# Designing a nanobody against a DUF6894 protein

The target is a DUF6894 family protein from Methylobacterium, possibly a single domain of it. The site combines strands, helices and loops, with hydrophobic side chains lying beside acidic ones.

Target sequence: MEVHMICRFYFDLADGHTAIQDEEGVEADNYDQALRQASAEIDAMHVRGEMAGIAPYWQLVIRDENGTILSSIPLS

Starting nanobody: QVQLVESGGGSVQAGGSLRLSCAASGVTSDLDIMGWFRQAPGKQREFVAAIVLLSDNPYYADSVKGRFTITRDNAKNTMYLQMDSLKPEDTAVYYCNAARYRLFGGVYDYWGQGTQVTVSS

The predicted pose of the binder on its target:
């Protein structure tokens, strides 16, 4: 039986100088699931045209509940 | 539940200046970013400038860098766009925008009604 650990991941918007911190985060089984969920939301944002004006300047910075930065992905 | 009201638009000759204002009211404490977009007739709406509310860090489209300055007054929940060295190409309806960032559950965008800026040669 696989141990099912629920983790919380945070997706901050950052441009290298400033960050808008994700205070809520999302629960996911693991990083890969959290990344898939975030990627789907980014795609939906693009379809809806949300934050389009600043998307080229920003990335989503993925961190865990301890504050460790795991990766970053472009919004655009 | 956030209302944005633009003011300050008008007509000027090329090389002139205008200052746009955007007053925010309602439940504004969750807003993360405010900014300006513009739309000229027959063109898609384009980004002009934005400011991150926590840090006051500004961002500008390349076409306005060095000519436009975005600022805000925390006490009044008001954002300003100082537009200097105006060109006929700046003629457009300018829209105030504000957003609350929530990756899950959607990003909430709020828009003003727009204010016309006309720059004649």
């Amino acid at each position: 039986m696989e141990v099912h650990m629920i983790c919380r991941f945070y997706f901050d918007l950052a441009d290298g100088h400033t960050a808008i911190q994700d205070e809520e985060g999302v629960e996911a089984d693991n990083y890969d699931q959290a990344l898939r969920q975030a990627s789907a939301e980014i795609d939906a944002m693009h379809v809806r045209g949300e934050m389009a004006g600043i998307a080229p300047y920003w990335q989503l910075v993925i961190r865990d509940e301890n504050g460790t930065i795991l990766s970053s992905i472009p919004l655009s | 539940q956030v209302q944005l009201v633009e003011s300050g638009g008008g007509s000027v000759q090329a090389g002139g200046s205008l200052r746009l204002s955007c007053a925010a009211s309602g439940v504004t404490s969750d807003l993360d970013i405010m900014g300006w977009f513009r739309q000229a007739p027959g063109k898609q709406r384009e980004f002009v400038a934005a400011i991150v509310l926590l840090s006051d860090n500004p961002y500008y489209a390349d076409s306005v860098k060095g000519r436009f300055t975005i600022t805000r007054d925390n006490a009044k929940n008001t954002m300003y766009l100082q537009m200097d060295s105006l060109k006929p190409e700046d003629t457009a309806v300018y829209y105030c925008n504000a957003a609350r960032y929530r990756l899950f559950g959607g990003v909430y965008d709020y828009w003003g009604q727009g204010t016309q800026v006309t720059v004649s040669s």

Numbering runs sequentially along each chain rather than following an antibody scheme. All structures and binding outcomes here are predictions, with no measurements behind them. Each mutant is compared with the parent, the best nanobody so far.

1. Y59I/L103K changes the binder's CDR2 and CDR3. Tyr59 hydrogen-bonds to target Asp15 and rests on target Tyr57 and Trp58, while Leu103 touches target Phe11, Ala38, Glu41 and Leu60. The pair is predicted to weaken binding. The model cannot place this mutant reliably, and neither mutation can be singled out.

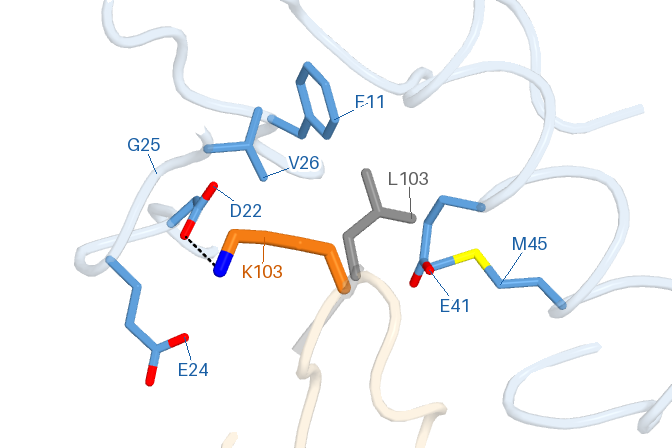
L103K near target Phe11 and Glu41, with the old side chain gray, the new one orange and target residues blue. These views use one predicted model apiece and draw its polar contacts as dashes; the text goes by what most predictions agree on, which may be fewer bonds.

2. L103M alone replaces that leucine beside target Phe11 and Leu60. It is predicted to be tolerated, without gain, so the parent stays. Methionine is similarly hydrophobic, but the pose is too uncertain to interpret.

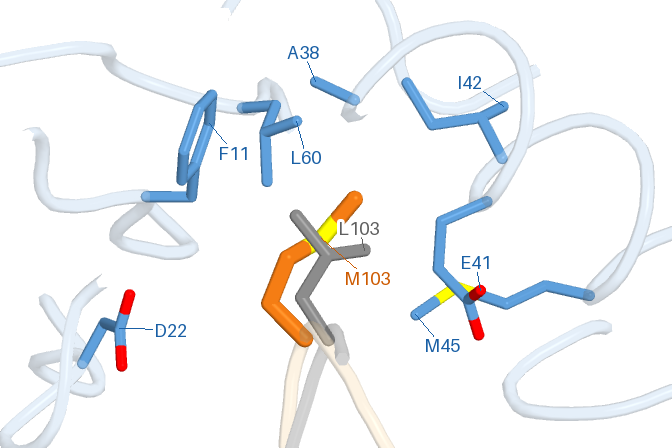
L103M beside target Phe11, Ile42 and Leu60.

3. N57Y replaces a CDR2 asparagine that hydrogen-bonds to target Thr18. It is predicted to strengthen binding greatly and becomes the parent. The tyrosine both lies against target His17 and hydrogen-bonds to it, a combination that probably anchors CDR2 better.

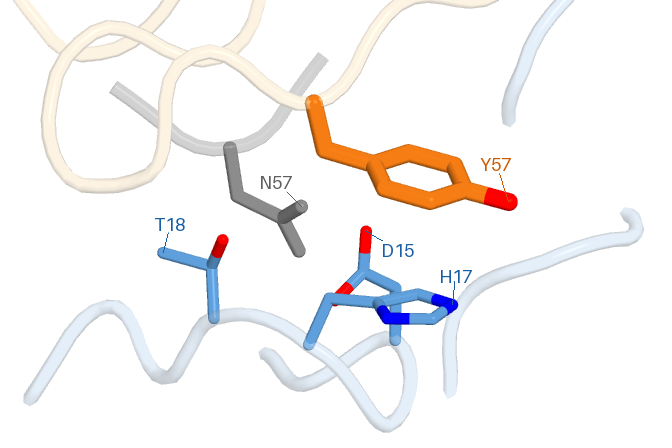
N57Y with target Asp15, His17 and Thr18.

4. V52I/Y57W/L103Y enlarges the binder's Val52, on target Thr18 and Trp58; Tyr57, on target His17; and Leu103, near target Phe11. The mutant is far less likely to bind, by the model. The pose shifts, and although Tyr103 bonds to the target backbone, Trp57 lacks the hydrogen bond to target His17. That loss or the added bulk could be responsible.

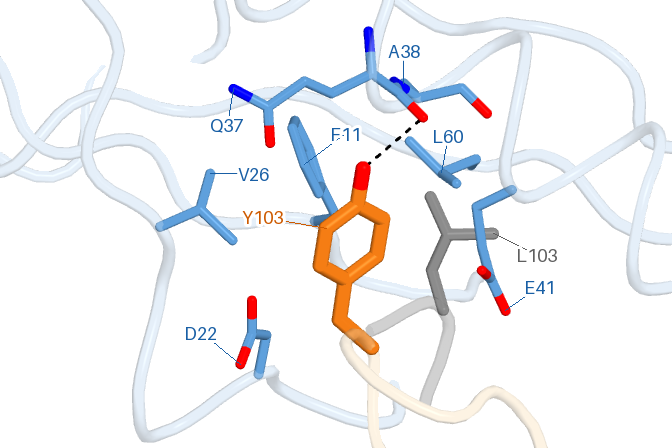
L103Y among target Phe11, Gln37, Ala38 and Glu41.

5. G105R/V107T alters CDR3, where Gly105 has no lasting contact and Val107 touches target Glu50. The pair is predicted to be advantageous and is carried forward. Arg105 forms a salt bridge with target Glu24 and bonds to the backbone of target Gly25, while Thr107 hydrogen-bonds to target Glu50. Both plausibly suit this acidic surface.

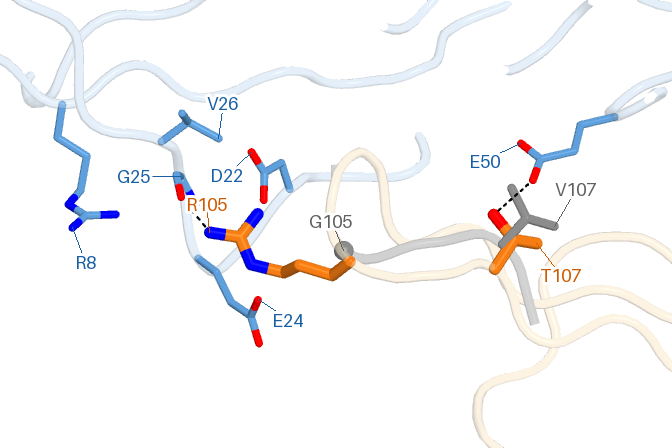
G105R/V107T with target Glu24, Gly25 and Glu50.

6. Y101L/L103I/R105E changes more of CDR3. Tyr101 touches target Leu13 and Met51, Leu103 sits by target Phe11 and Met45, and Arg105 pairs with target Glu24. This mutant underperforms in silico. Glu105 puts a negative charge next to that glutamate, and Leu101 cannot keep the tyrosine's bond to the target Met51 backbone. Either may contribute.

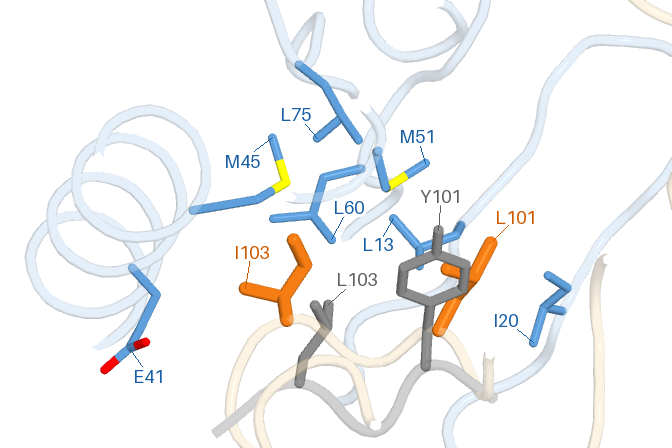
Y101L/L103I near target Leu13, Ile20, Met45 and Met51.

7. L54R swaps a CDR2 leucine resting on target Thr18. It is predicted to diminish binding sharply. Arg54 gains a salt bridge to target Glu23, but leaves the threonine, and the pose shifts. The new charge pair apparently cannot pay for the rearrangement.

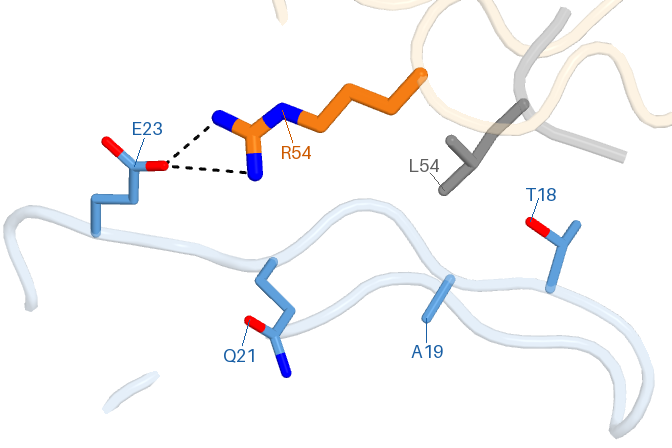
L54R with target Thr18 and Glu23.

8. A99W/L103R/F104E remodels CDR3. Ala99 has no steady partner, Leu103 touches target Phe11, Leu13 and Met45, and Phe104 meets target Phe11, Val26 and Glu41. The combination is predicted to boost binding and becomes the parent. In a shifted pose, Trp99 covers target Leu13, Met45, Glu50 and Met51, Arg103 pairs with target Glu23, and Glu104 has no stable contact. The new packing and salt bridge may together outweigh what is lost.

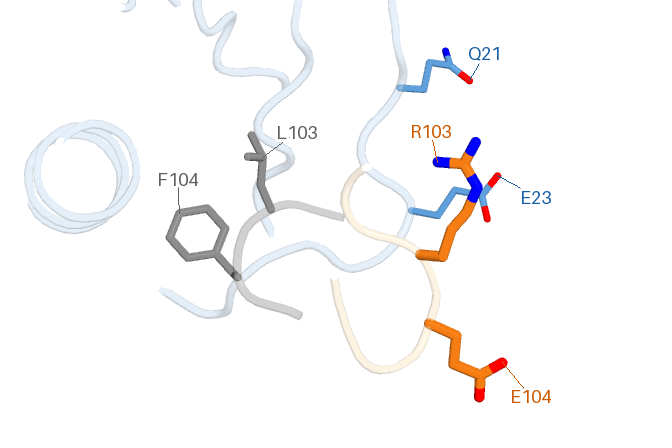
L103R/F104E near target Gln21 and Glu23, with the old binder overlaid on the new pose.

9. I33P changes a CDR1 isoleucine lying against target Ile20 and Met51. The mutation is predicted to be severely damaging. Proline keeps only the methionine contact, probably because it has less reach, and it may also strain the backbone.

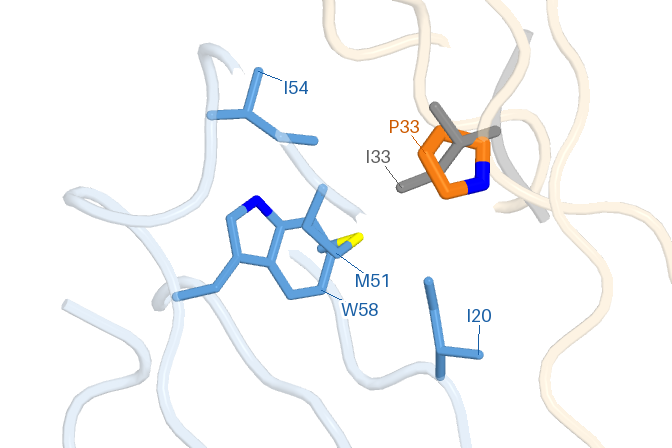
I33P with target Ile20 and Met51.

10. W99L shrinks the binder's tryptophan over target Leu13, Met45, Glu50 and Met51. Predicted binding is essentially unchanged, and Trp99 stays. Leucine still reaches target Glu50 and Met51, suggesting that the full ring is dispensable.

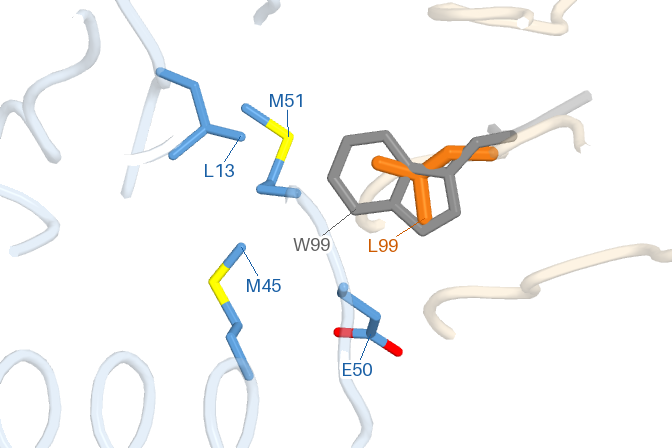
W99L with target Leu13, Met45, Glu50 and Met51.

11. Y57N restores the binder's original asparagine in place of the tyrosine on target His17. It is predicted to weaken binding. Asn57 only grazes target Asp15 and Thr18, and neighboring CDR2 contacts disappear, supporting the idea that tyrosine steadies this loop.

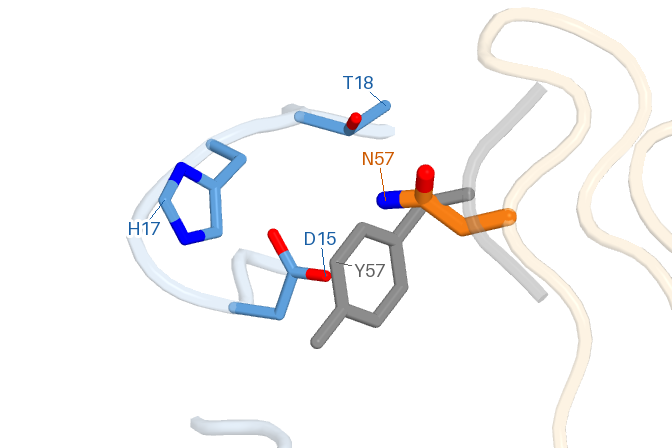
Y57N beside target Asp15, His17 and Thr18.

12. L54R/Y101R replaces the binder's Leu54, on target Thr18, and Tyr101, which bonds to the target Phe11 backbone and touches target Leu13, Ile20, Asp22 and Met45. The mutant underperforms badly in silico. The arginines pair with target Glu23 and Glu41, but binder Arg102 loses its salt bridge to target Asp22, and the tyrosine's packing is partly lost. Since L54R already fared poorly alone, the share due to Y101R is unclear.

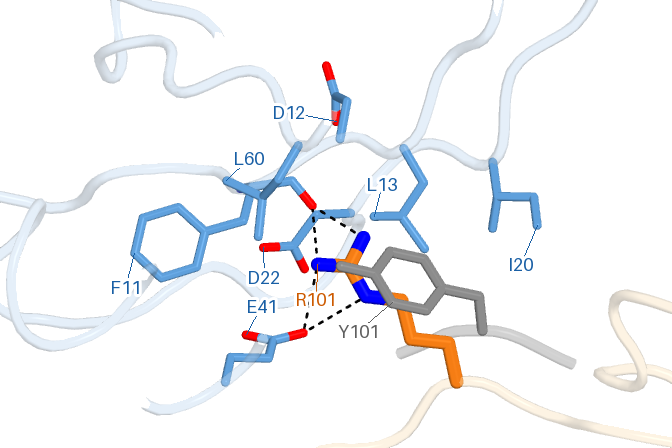
Y101R among target Phe11, Leu13, Asp22 and Glu41.

13. Y59P removes the CDR2 tyrosine that bonds to target Asp15 and lies against target Ile54, Tyr57 and Trp58. By the model, the mutant is much less likely to bind. Proline retains only target Ile54, and the binder's Tyr57 loses its bond to target His17, so the disturbance seems to spread along the loop.

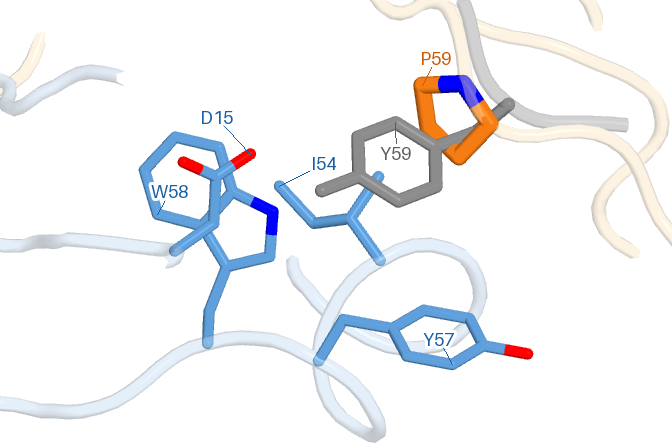
Y59P with target Asp15, Ile54, Tyr57 and Trp58.

14. W99R puts a charge where the binder's tryptophan covers target Leu13, Met45, Glu50 and Met51. Predicted binding falls steeply. Arg99 merely brushes target Met51 and Ala52, with no salt bridge to target Glu50. Given that leucine is tolerated, this spot appears to need nonpolar packing.

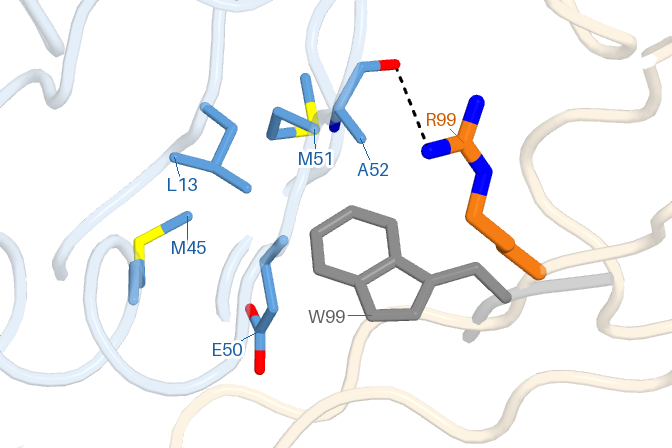
W99R near target Met45, Glu50, Met51 and Ala52.

15. Y59I/R102Y replaces the binder's Tyr59, bonded to target Asp15, and Arg102, which forms salt bridges with target Asp22, Glu24 and Glu41. The pair is predicted to be highly damaging. The pose shifts, Ile59 keeps only target Trp58, and Tyr102 finds no steady partner. Losing the charge network probably matters, though the two effects cannot be separated.

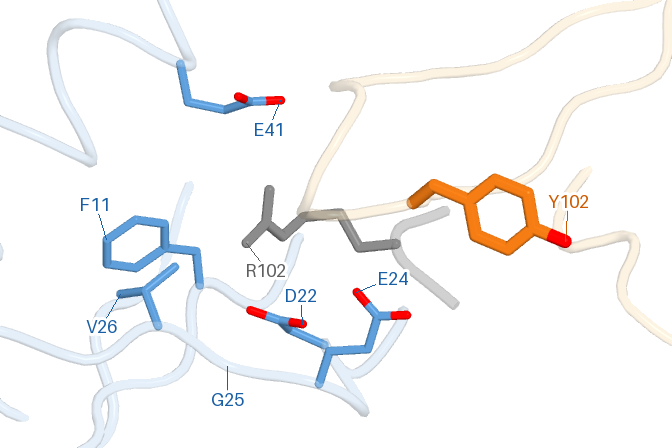
R102Y with target Asp22, Glu24 and Glu41.

16. V52F enlarges the CDR2 valine touching target Thr18 and Trp58. It is predicted to diminish binding greatly. Phenylalanine also reaches target Ile20 and Ile54, but the binder's Phe37 and Leu54 lose their contacts. The ring may be wedging the surfaces apart.

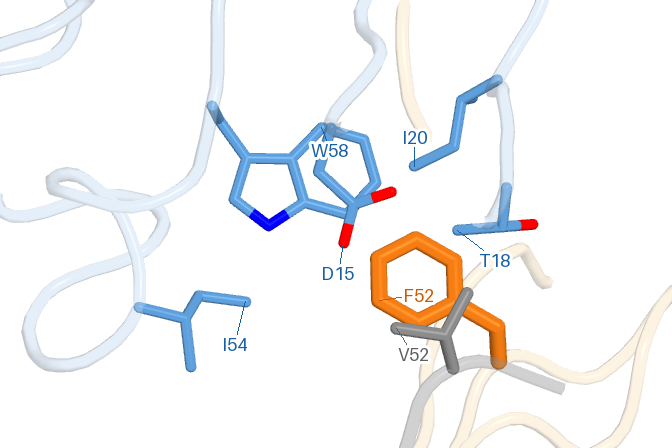
V52F among target Thr18, Ile20, Ile54 and Trp58.

17. Y101F removes the hydroxyl from the CDR3 tyrosine bonded to the target Phe11 backbone. The mutant does far worse in silico. The ring still touches target Leu13, Ile20 and Met45, but the hydrogen bond and the target Asp22 contact vanish, and binder Trp99 loses some packing. The hydroxyl likely holds this region in position.

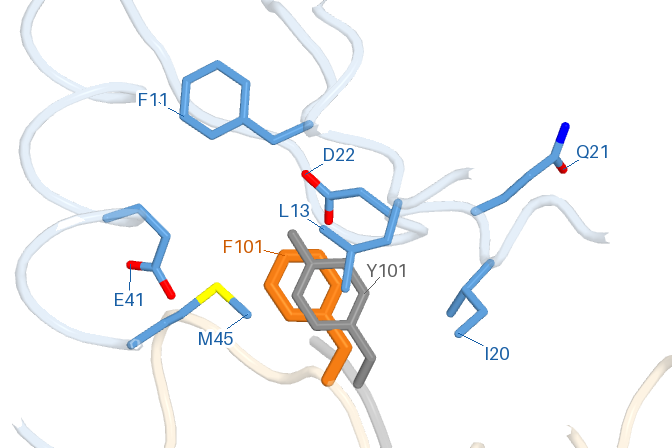
Y101F with target Phe11, Leu13, Ile20 and Asp22.

18. L54W/Y57F/W99F changes the binder's Leu54, on target Thr18; Tyr57, on target His17; and Trp99, over target Met45 and Met51. The combination is predicted to weaken binding substantially. Trp54 adds contact with target Ile20, Phe57 cannot hydrogen-bond to target His17, and Phe99 makes the same contacts as the tolerated leucine. This hints at the CDR2 mutations without isolating either.

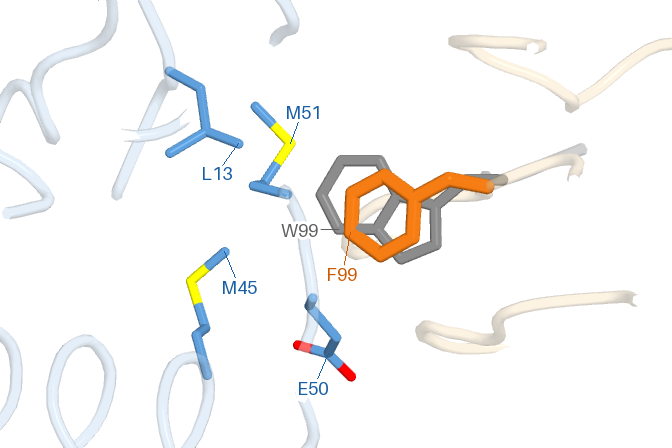
W99F with target Leu13, Met45, Glu50 and Met51.

The best design overall is mutant 8, carrying N57Y/A99W/L103R/F104E/G105R/V107T. It is far more likely to bind than the starting nanobody, by the model, and its interface is predicted with confidence.

Final nanobody: QVQLVESGGGSVQAGGSLRLSCAASGVTSDLDIMGWFRQAPGKQREFVAAIVLLSDYPYYADSVKGRFTITRDNAKNTMYLQMDSLKPEDTAVYYCNAWRYRRERGTYDYWGQGTQVTVSS

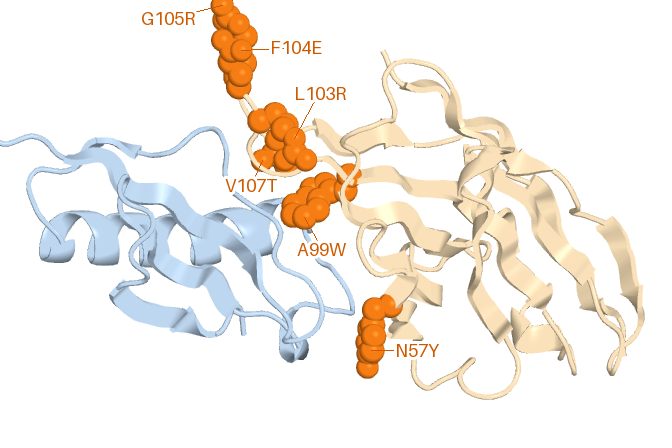
The final complex, with the target pale blue, the binder pale orange and side chains that differ from the start as orange spheres.

For this target, the predictions favor tyrosines that both pack and hydrogen-bond: binder Tyr57 at target His17, Tyr59 at target Asp15, and Tyr101 at the target Phe11 backbone. Around them, they favor well-fitted hydrophobic side chains, namely the binder's Ile33, a compact Val52, Leu54, and tryptophan or leucine at 99 against target Met51.

The target's acidic stretch from Asp22 to Glu24 is met by binder Arg102 and Arg103, although neither was tested alone. Binder Arg105 and Thr107 arrived with a predicted gain but show no steady contacts in the final pose. The predictions argue against arginine at binder positions 54 and 99, proline at 33 and 59, a bulky ring at 52, and removing the hydroxyl at 101.